User: A glutamate juts from a helix amid lysines and arginines on my target, an archaeal THUMP domain-containing protein. I am starting from an antibody Fv.

Target: MIKVFYFKNRNELKNFLESLKNKFLKGEGEFIYRISGNKLLLFYNGEIEGGNIAYVINKIEEIPELLKDYEFKSFAVRSKRNNSMEDNRIVGKMIKEKMGKIVDLENPDIKVILDDIDGLTIFFIK

Starting Fv: VH: EVQLVESGGGLVKPGGSLRLSCAASGFTFSVKNMSWVRQTPEKRLEWVATIFDDGDDTYFPDSVQGRFTISRDNAKNSLYLQMNSLRAEDTAVYYCARAIGEYGGGYGFSWGQGTTVTVSS VL: DIVMTQTPLSLSVTPGQPASISCKSSQSLLSSYGYLYLNWYLQKPGQSPQLLIYLGSNRASGVPDRFSGSGSGTDFTLKISRVEAEDVGVYYCLQDFTHLKTFGGGTKVEIK

The predicted pose of the binder on its target:
């Protein structure tokens, strides 16, 4: 299971990691993580509250297939990556054309969010 | 008609604090990334902060990192810059800026009219 | 940090003559999808900066076609084919290839 977490500052990130380390010392699972600034990408086997379920991808062209089982009519793409304008345009066009979904920037059913965290490209939905 | 109106500038001593505000109208504020850009007395332009549309991501140059905080209130169509530990080199006209173009995170900036901050003994 | 070097610092131009402004970046501004993340602004006297050129070569809405932008990777040029009195002001390049945006130092254009 992969989750992404966004923290307001480094201290909140550190406190969250310490809580996970204490929980997993009690034998409740295993985890590894990657950090970029105040962002945490967590790989784990167990129950962890919060964050967003994330998908690690090699190419943005993988996104429509990974979304096929989600129920939604409208969407917006909101990339947090450098070059976010091109992500939003290209990924938006693929979802619209390949999946027949409607672009709605103001009130989407889902937001598709891209980010780069510690050398990995991810997306998640909100 | 897109409008960005800055306020909160003034004279402050080194080490002091100011809070700048920007009132936005004429566009859907909640889907746009917003920035602050300043112009020094020497007419150099310096980007000082960006906040994403949902408020979750913020970015700053090293020169203001840790001293400035950017925030937004999407219900009030308002952008804010909290400036702490002000230095003489922070003296500038501060512009509120929104991203231009499609999809909220487009290219370039559309600028307000600016508010003047002077940091002097 | 991406350093932007803009030359010249100033230009004095006879009306109707061409002008050219250079901007160089310390690293490539070309994305893997072929976009150039270099914009040009004009600040006329007493005004806020206004976008002229975006993504290397695209004119912003309402910008006359005597303005053109070109470039590849690290070297960028703004050209004014025939300078008019309304073109006076300070020109700035901006890179927004990363989240950490940087401006060139500016070029003041005056009528001779």
């Amino acid at each position: 299971m992969i989750k992404v977490f966004y923290f307001k500052n480094r201290n909140e990130l550190k406190n969250f990691l310490e809580s996970l380390k204490n929980k997993f010392l009690k034998g409740e699972g295993e985890f590894i993580y990657r950090i970029s600034g105040n962002k945490l990408l967590l790989f784990y086997n167990g129950e962890i509250e919060g964050g967003n379920i994330a998908y690690v991808i090699n190419k943005i062209e993988e996104i429509p297939e990974l979304l096929k089982d989600y129920e939604f009519k409208s969407f917006a793409v909101r990339s947090k990556r450098n070059n976010s304008m091109e992500d939003n345009r290209i990924v938006g066009k693929m979802i619209k054309e390949k999946m027949g979904k409607i672009v709605d920037l103001e009130n989407p059913d889902i937001k598709v969010i891209l980010d780069d965290i510690d050398g990995l490209t991810i997306f998640f939905i909100k | 008609e897109v409008q960005l109106v800055e306020s909160g500038g003034g004279l402050v001593k080194p080490g002091g604090s100011l809070r700048l505000s920007c009132a936005a109208s004429g566009f859907t504020f909640s889907v746009k990334n917003m920035s602050w850009v300043r112009q020094t007395p020497e007419k150099r332009l310096e980007w000082v902060a960006t906040i994403f549309d949902d408020g979750d991501d913020t970015y700053f140059p090293d020169s203001v990192q840790g001293r400035f905080t950017i925030s937004r209130d999407n219900a009030k169509n308002s952008l804010y810059l909290q400036m702490n530990s002000l230095r003489a080199e922070d003296t500038a006209v501060y512009y509120c800026a929104r991203a231009i173009g499609e999809y909220g995170g487009g290219y370039g900036f559309s600028w307000g009219q600016g508010t003047t901050v002077t940091v002097s003994s | 940090d991406i350093v932007m070097t803009q030359t010249p610092l100033s230009l004095s131009v006879t009306p109707g003559q061409p002008a050219s402004i250079s901007c160089k970046s310390s690293q490539s501004l070309l994305s893997s999808y072929g976009y150039l993340y270099l914009n040009w602004y004009l600040q006329k006297p007493g005004q806020s900066p206004q976008l002229l050129i975006y993504l290397g070569s695209n004119r912003a809405s309402g910008v006359p076609d005597r303005f053109s932008g070109s470039g590849s990777g690290t070297d960028f040029t703004l050209k004014i084919s025939r300078v008019e009195a309304e073109d006076v002001g300070v020109y700035y390049c901006l890179q927004d290839f990363t989240h950490l945006k940087t401006f060139g130092g500016g070029t003041k254009v005056e009528i001779k």

Advisor: That is E86. Target residues go unprefixed, H: and L: mark the heavy and light chains, and numbering is sequential along each. All structures and effects here come from computation, not experiment.

User: Is H:K32->T predicted to sacrifice binding strength?

Advisor: No, predicted strength improves, making this design the incumbent. Neither side chain at this CDR-H1 position steadily touches the target. L:F97 gains a backbone hydrogen bond to N83, but the local contacts don't explain the improvement.

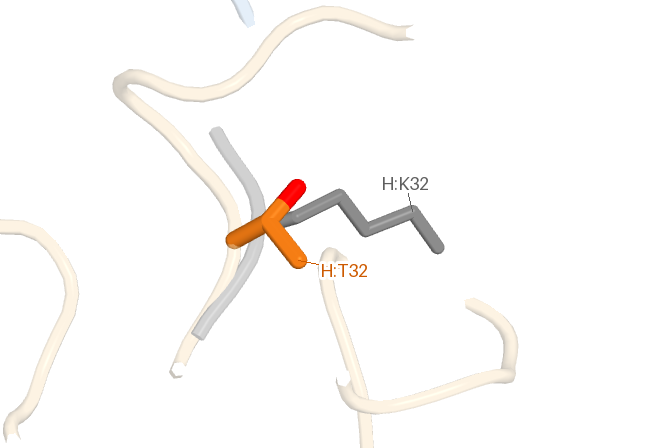
H:K32->T, old side chain gray and new orange, with no target residue (blue in other close-ups) near enough to draw. Here and below, any dashes link polar atoms that lie close in one sampled model; the description keeps to bonds found in a majority of the models.

User: Does L:Y37->F reduce predicted affinity?

Advisor: Yes, sharply. In CDR-L1, the tyrosine lies against N83 and M85 and hydrogen-bonds to E86. Phenylalanine lacks only the hydroxyl, yet the complex can no longer be modelled reliably, suggesting that this bond is an anchor.

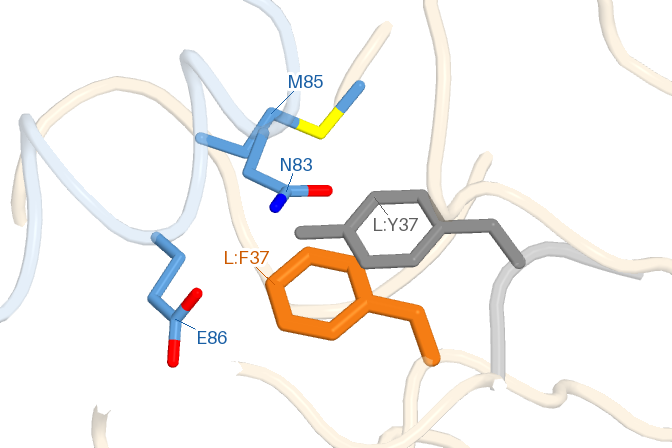
L:Y37->F beside N83, M85 and E86.

User: Is H:D57->Y a stronger or weaker binder than the incumbent in the model?

Advisor: A much weaker predicted binder. This CDR-H2 aspartate forms a salt bridge with K39, despite sitting near the like-charged D115. Tyrosine rests against K39 and K80 but cannot pair charges, which probably hurts. L:Y35 and L:Y37 also lose some packing.

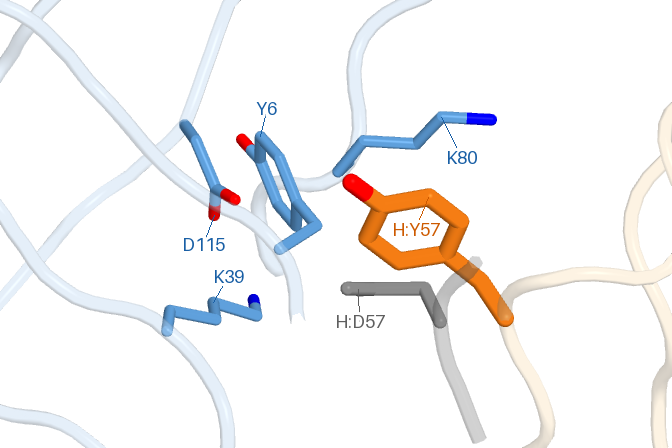
H:D57->Y among Y6, K39, K80 and D115.

User: Do H:T28->K, L:Y37->M and L:F97->Y together leave predicted affinity intact?

Advisor: No, it drops steeply. The lysine replaces a hydrogen bond to E106 with a salt bridge, but the methionine touches E86 without bonding, and L:Y97 loses the backbone bond to N83. Blame can't be divided, though the missing L:Y37 hydroxyl is again a suspect.

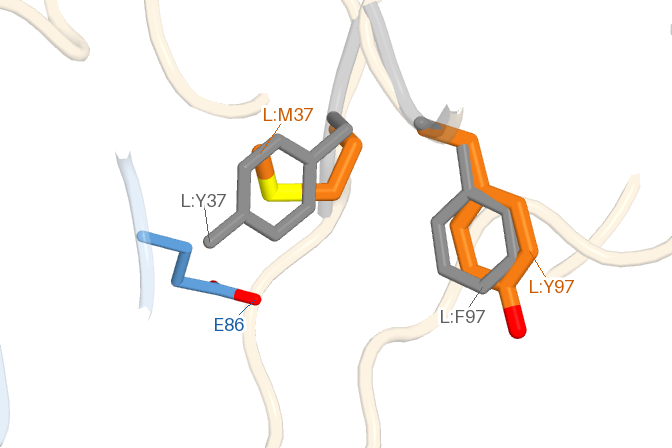
L:Y37->M and L:F97->Y near E86, with the old binder laid onto the new pose.

User: Quick question: is L:S31->L expected to bind better?

Advisor: No, modelled binding is far worse. This CDR-L1 serine also hydrogen-bonds to E86. Leucine presses against N83 and E86 instead, likely crowding the carboxylate while denying it a donor.

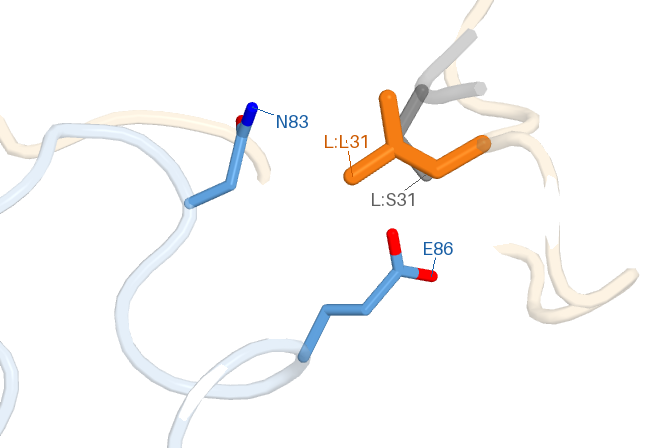
L:S31->L next to N83 and E86.

User: Does L:H99->Q sacrifice predicted strength?

Advisor: Yes, a great deal. The CDR-L3 histidine nestles against R81 and N82, hydrogen-bonding to N82 and the K80 backbone. Glutamine is polar too, but yields no trustworthy pose, so the ring's shape may matter.

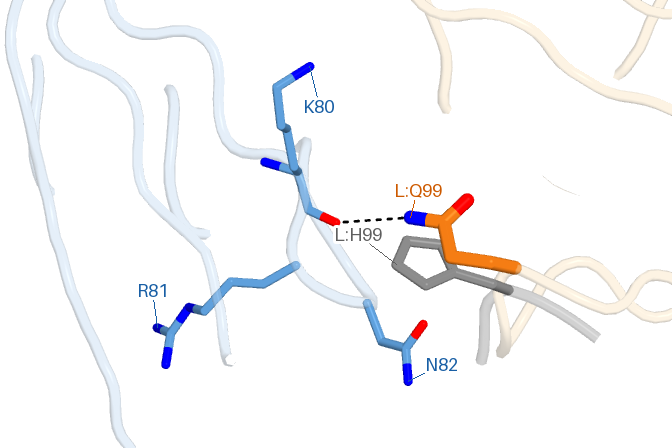
H99->Q on the L: chain, along K80, R81 and N82.

User: Does H:D56->Y reduce computed affinity?

Advisor: No, it raises it, and the swap is kept. CDR-H2 gives up a salt bridge to K126, while the ring settles onto Y6, F7 and K8 and the H:G55 backbone bonds to K8. Covering that partly aromatic patch seems worth more than the charge pair.

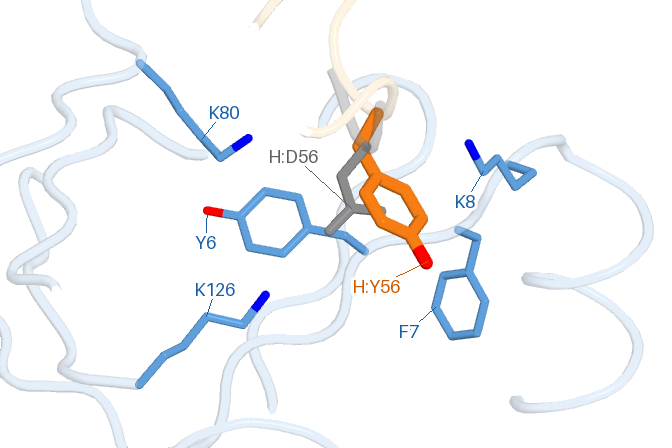
H:D56->Y with Y6, F7, K8, K80 and K126.

User: Which describes H:G55->E in the predictions, stronger or weaker than the incumbent?

Advisor: Weaker, as modelled. The backbone bond to K8 disappears, and glutamate finds no lasting partner. Glycine may permit a loop shape that larger residues resist.

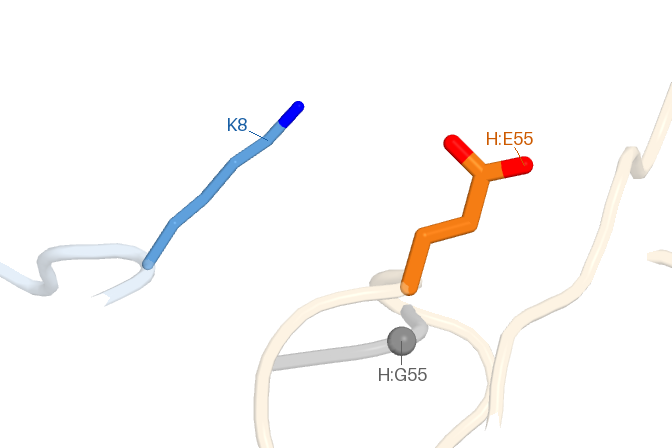
H:G55->E near K8.

User: Does H:G106->D leave predicted affinity intact?

Advisor: Yes, it is about the same, so the incumbent stays. Either residue only grazes M85 from CDR-H3, and a backbone bond to N88 simply passes from H:Y103 to H:G104.

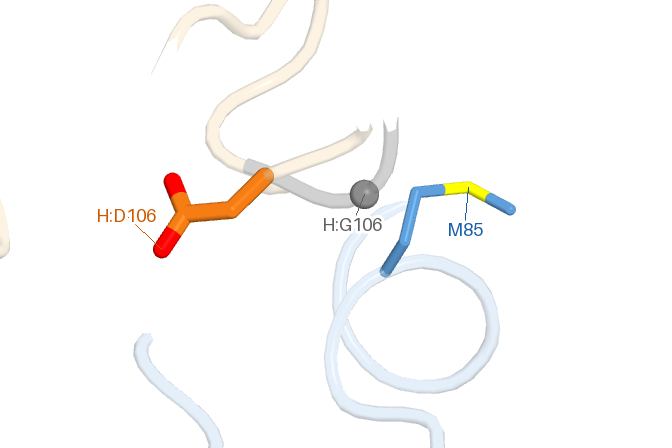
H:G106->D beside M85.

User: Do H:Y56->D, H:G104->D and L:Y37->F together improve predicted binding?

Advisor: No, it is far worse, and no dependable pose emerges. The swaps remove the ring on the Y6 patch and the hydroxyl serving E86, each already favored separately. The effect of replacing H:G104, which had no steady contact, can't be isolated.

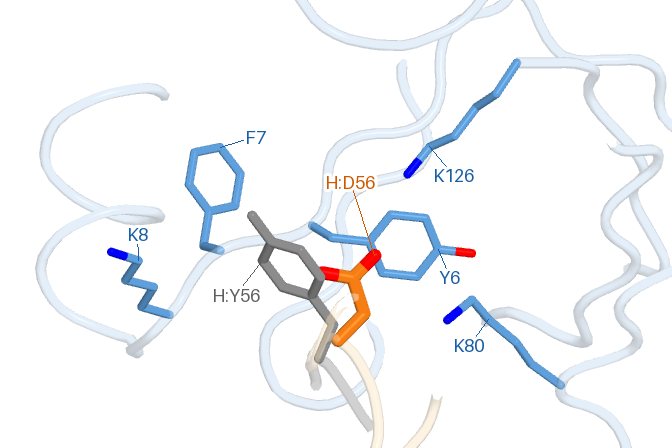
H:Y56->D with Y6, F7, K8, K80 and K126.

User: Does L:S31->M cost strength in the model?

Advisor: Yes, predicted strength falls, though less severely than with leucine. Methionine likewise trades the E86 hydrogen bond for packing on N83 and E86. Its flexibility may soften the loss.

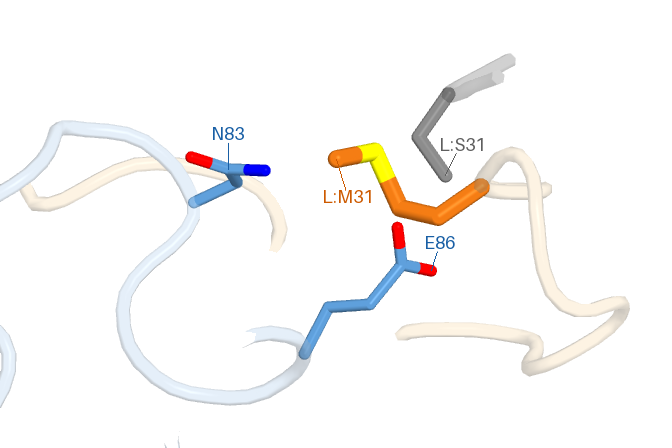
L:S31->M next to N83 and E86.

User: Do H:F52->W, H:T58->D and L:K101->Y together reduce predicted affinity?

Advisor: No, they raise it, and all three join the incumbent. In CDR-H2, tryptophan keeps the packing on K80 and adds a hydrogen bond to the S79 backbone, which phenylalanine cannot donate. Position H:58 has no steady contact either way, and L:Y101 just brushes M85. H:D53 also gains a salt bridge to K111. The new indole bond is a plausible contributor, but the credit belongs to the set.

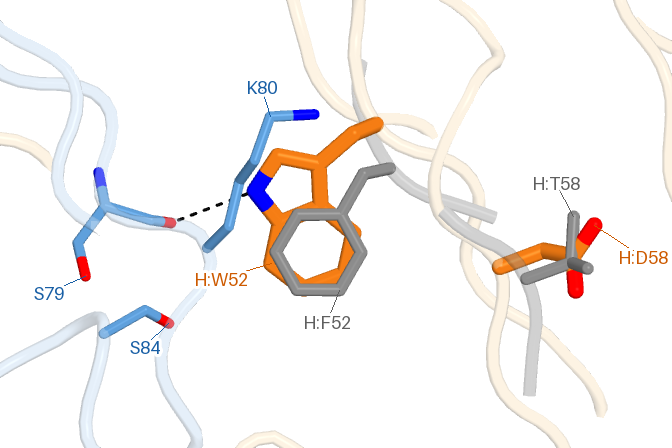
H:F52->W and H:T58->D near S79, K80 and S84.

User: Is H:W52->N predicted to be stronger or weaker than the incumbent?

Advisor: Weaker, by prediction. Asparagine loses the S79 bond and scarcely reaches K80. The position seems to need a large ring, not just a donor.

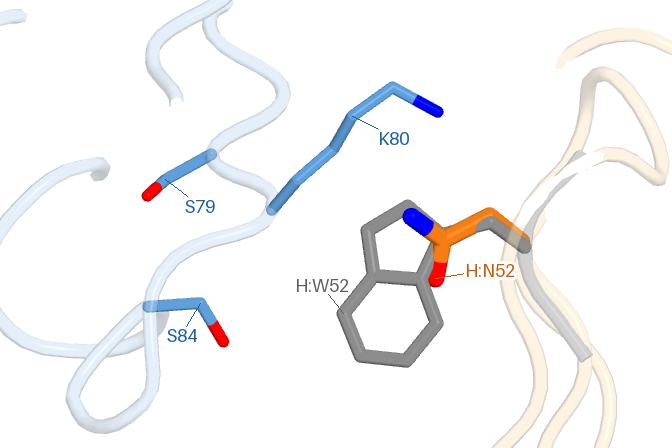
H:W52->N near S79, K80 and S84.

User: Do H:S30->D, H:W52->F and L:Y33->D leave computed affinity intact?

Advisor: No, it drops. H:D30 only skims K111, and H:F52 keeps packing but loses the S79 bond. L:D33 exchanges a hydrogen bond to E61 for a salt bridge with R89, while L:S31 and L:Y37 lose their bonds to E86. That disruption may outweigh the new bridge, though no swap is singled out.

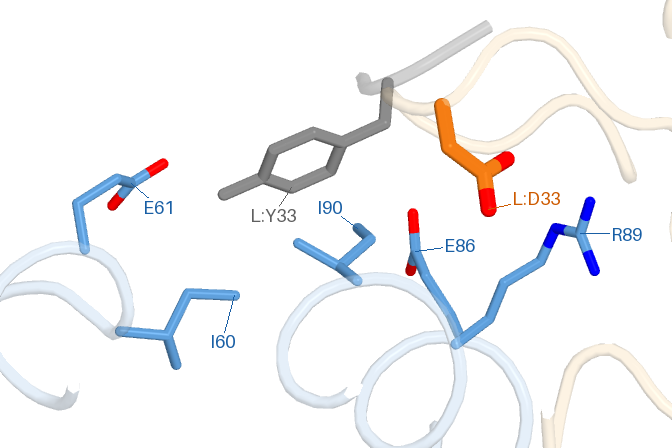
L:Y33->D among I60, E61, E86, R89 and I90.

User: Quick question: does L:Y35->W improve modelled binding?

Advisor: No, predicted binding is worse. Both rings lie on R89 and I90 from CDR-L1, but only tyrosine hydrogen-bonds to R89. Its hydroxyl can accept a bond from arginine, which probably explains the preference.

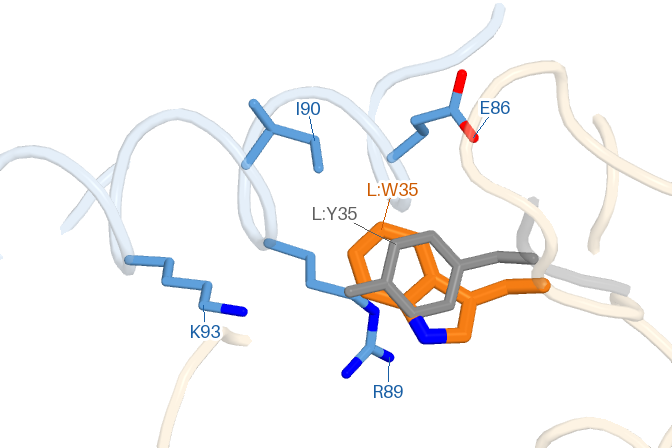
L:Y35->W beside E86, R89, I90 and K93.

User: Which design is best overall, and what does this target want?

Advisor: The best carries H:K32->T, H:F52->W, H:D56->Y, H:T58->D and L:K101->Y. It is predicted to bind far better than the start, with a confidently modelled interface.

Its sequence: VH: EVQLVESGGGLVKPGGSLRLSCAASGFTFSVTNMSWVRQTPEKRLEWVATIWDDGYDDYFPDSVQGRFTISRDNAKNSLYLQMNSLRAEDTAVYYCARAIGEYGGGYGFSWGQGTTVTVSS VL: DIVMTQTPLSLSVTPGQPASISCKSSQSLLSSYGYLYLNWYLQKPGQSPQLLIYLGSNRASGVPDRFSGSGSGTDFTLKISRVEAEDVGVYYCLQDFTHLYTFGGGTKVEIK

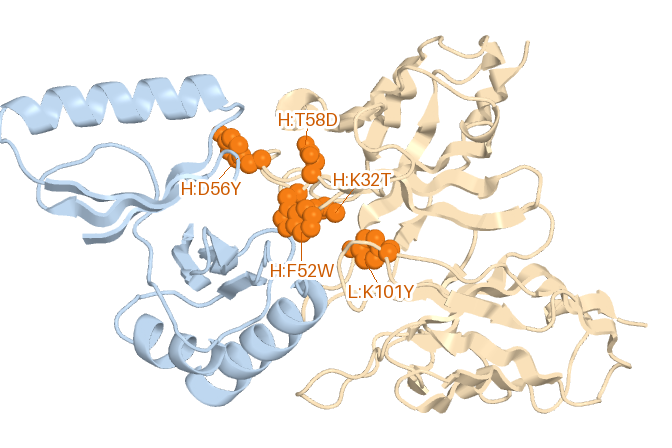
The final complex, target pale blue and binder pale orange, with changed side chains as orange spheres.

The predictions favor hydroxyls at L:S31 and L:Y37 for E86, tyrosine at L:Y35 for R89, and histidine at L:H99 against the loop around N82. In CDR-H2 they favor acid at H:D57 for K39 and K80, glycine at H:G55, and large rings at H:W52 on K80 and H:Y56 on the Y6 patch. H:D53, H:D54 and H:Y103 add salt bridges or packing, but were never varied.

They disfavor replacing the hydrogen bonds to E86 with greasy contact, or shrinking those rings. Nor do they reward acid everywhere on this basic surface: H:55 fares better with glycine and H:56 with tyrosine, while at H:106 it makes little difference.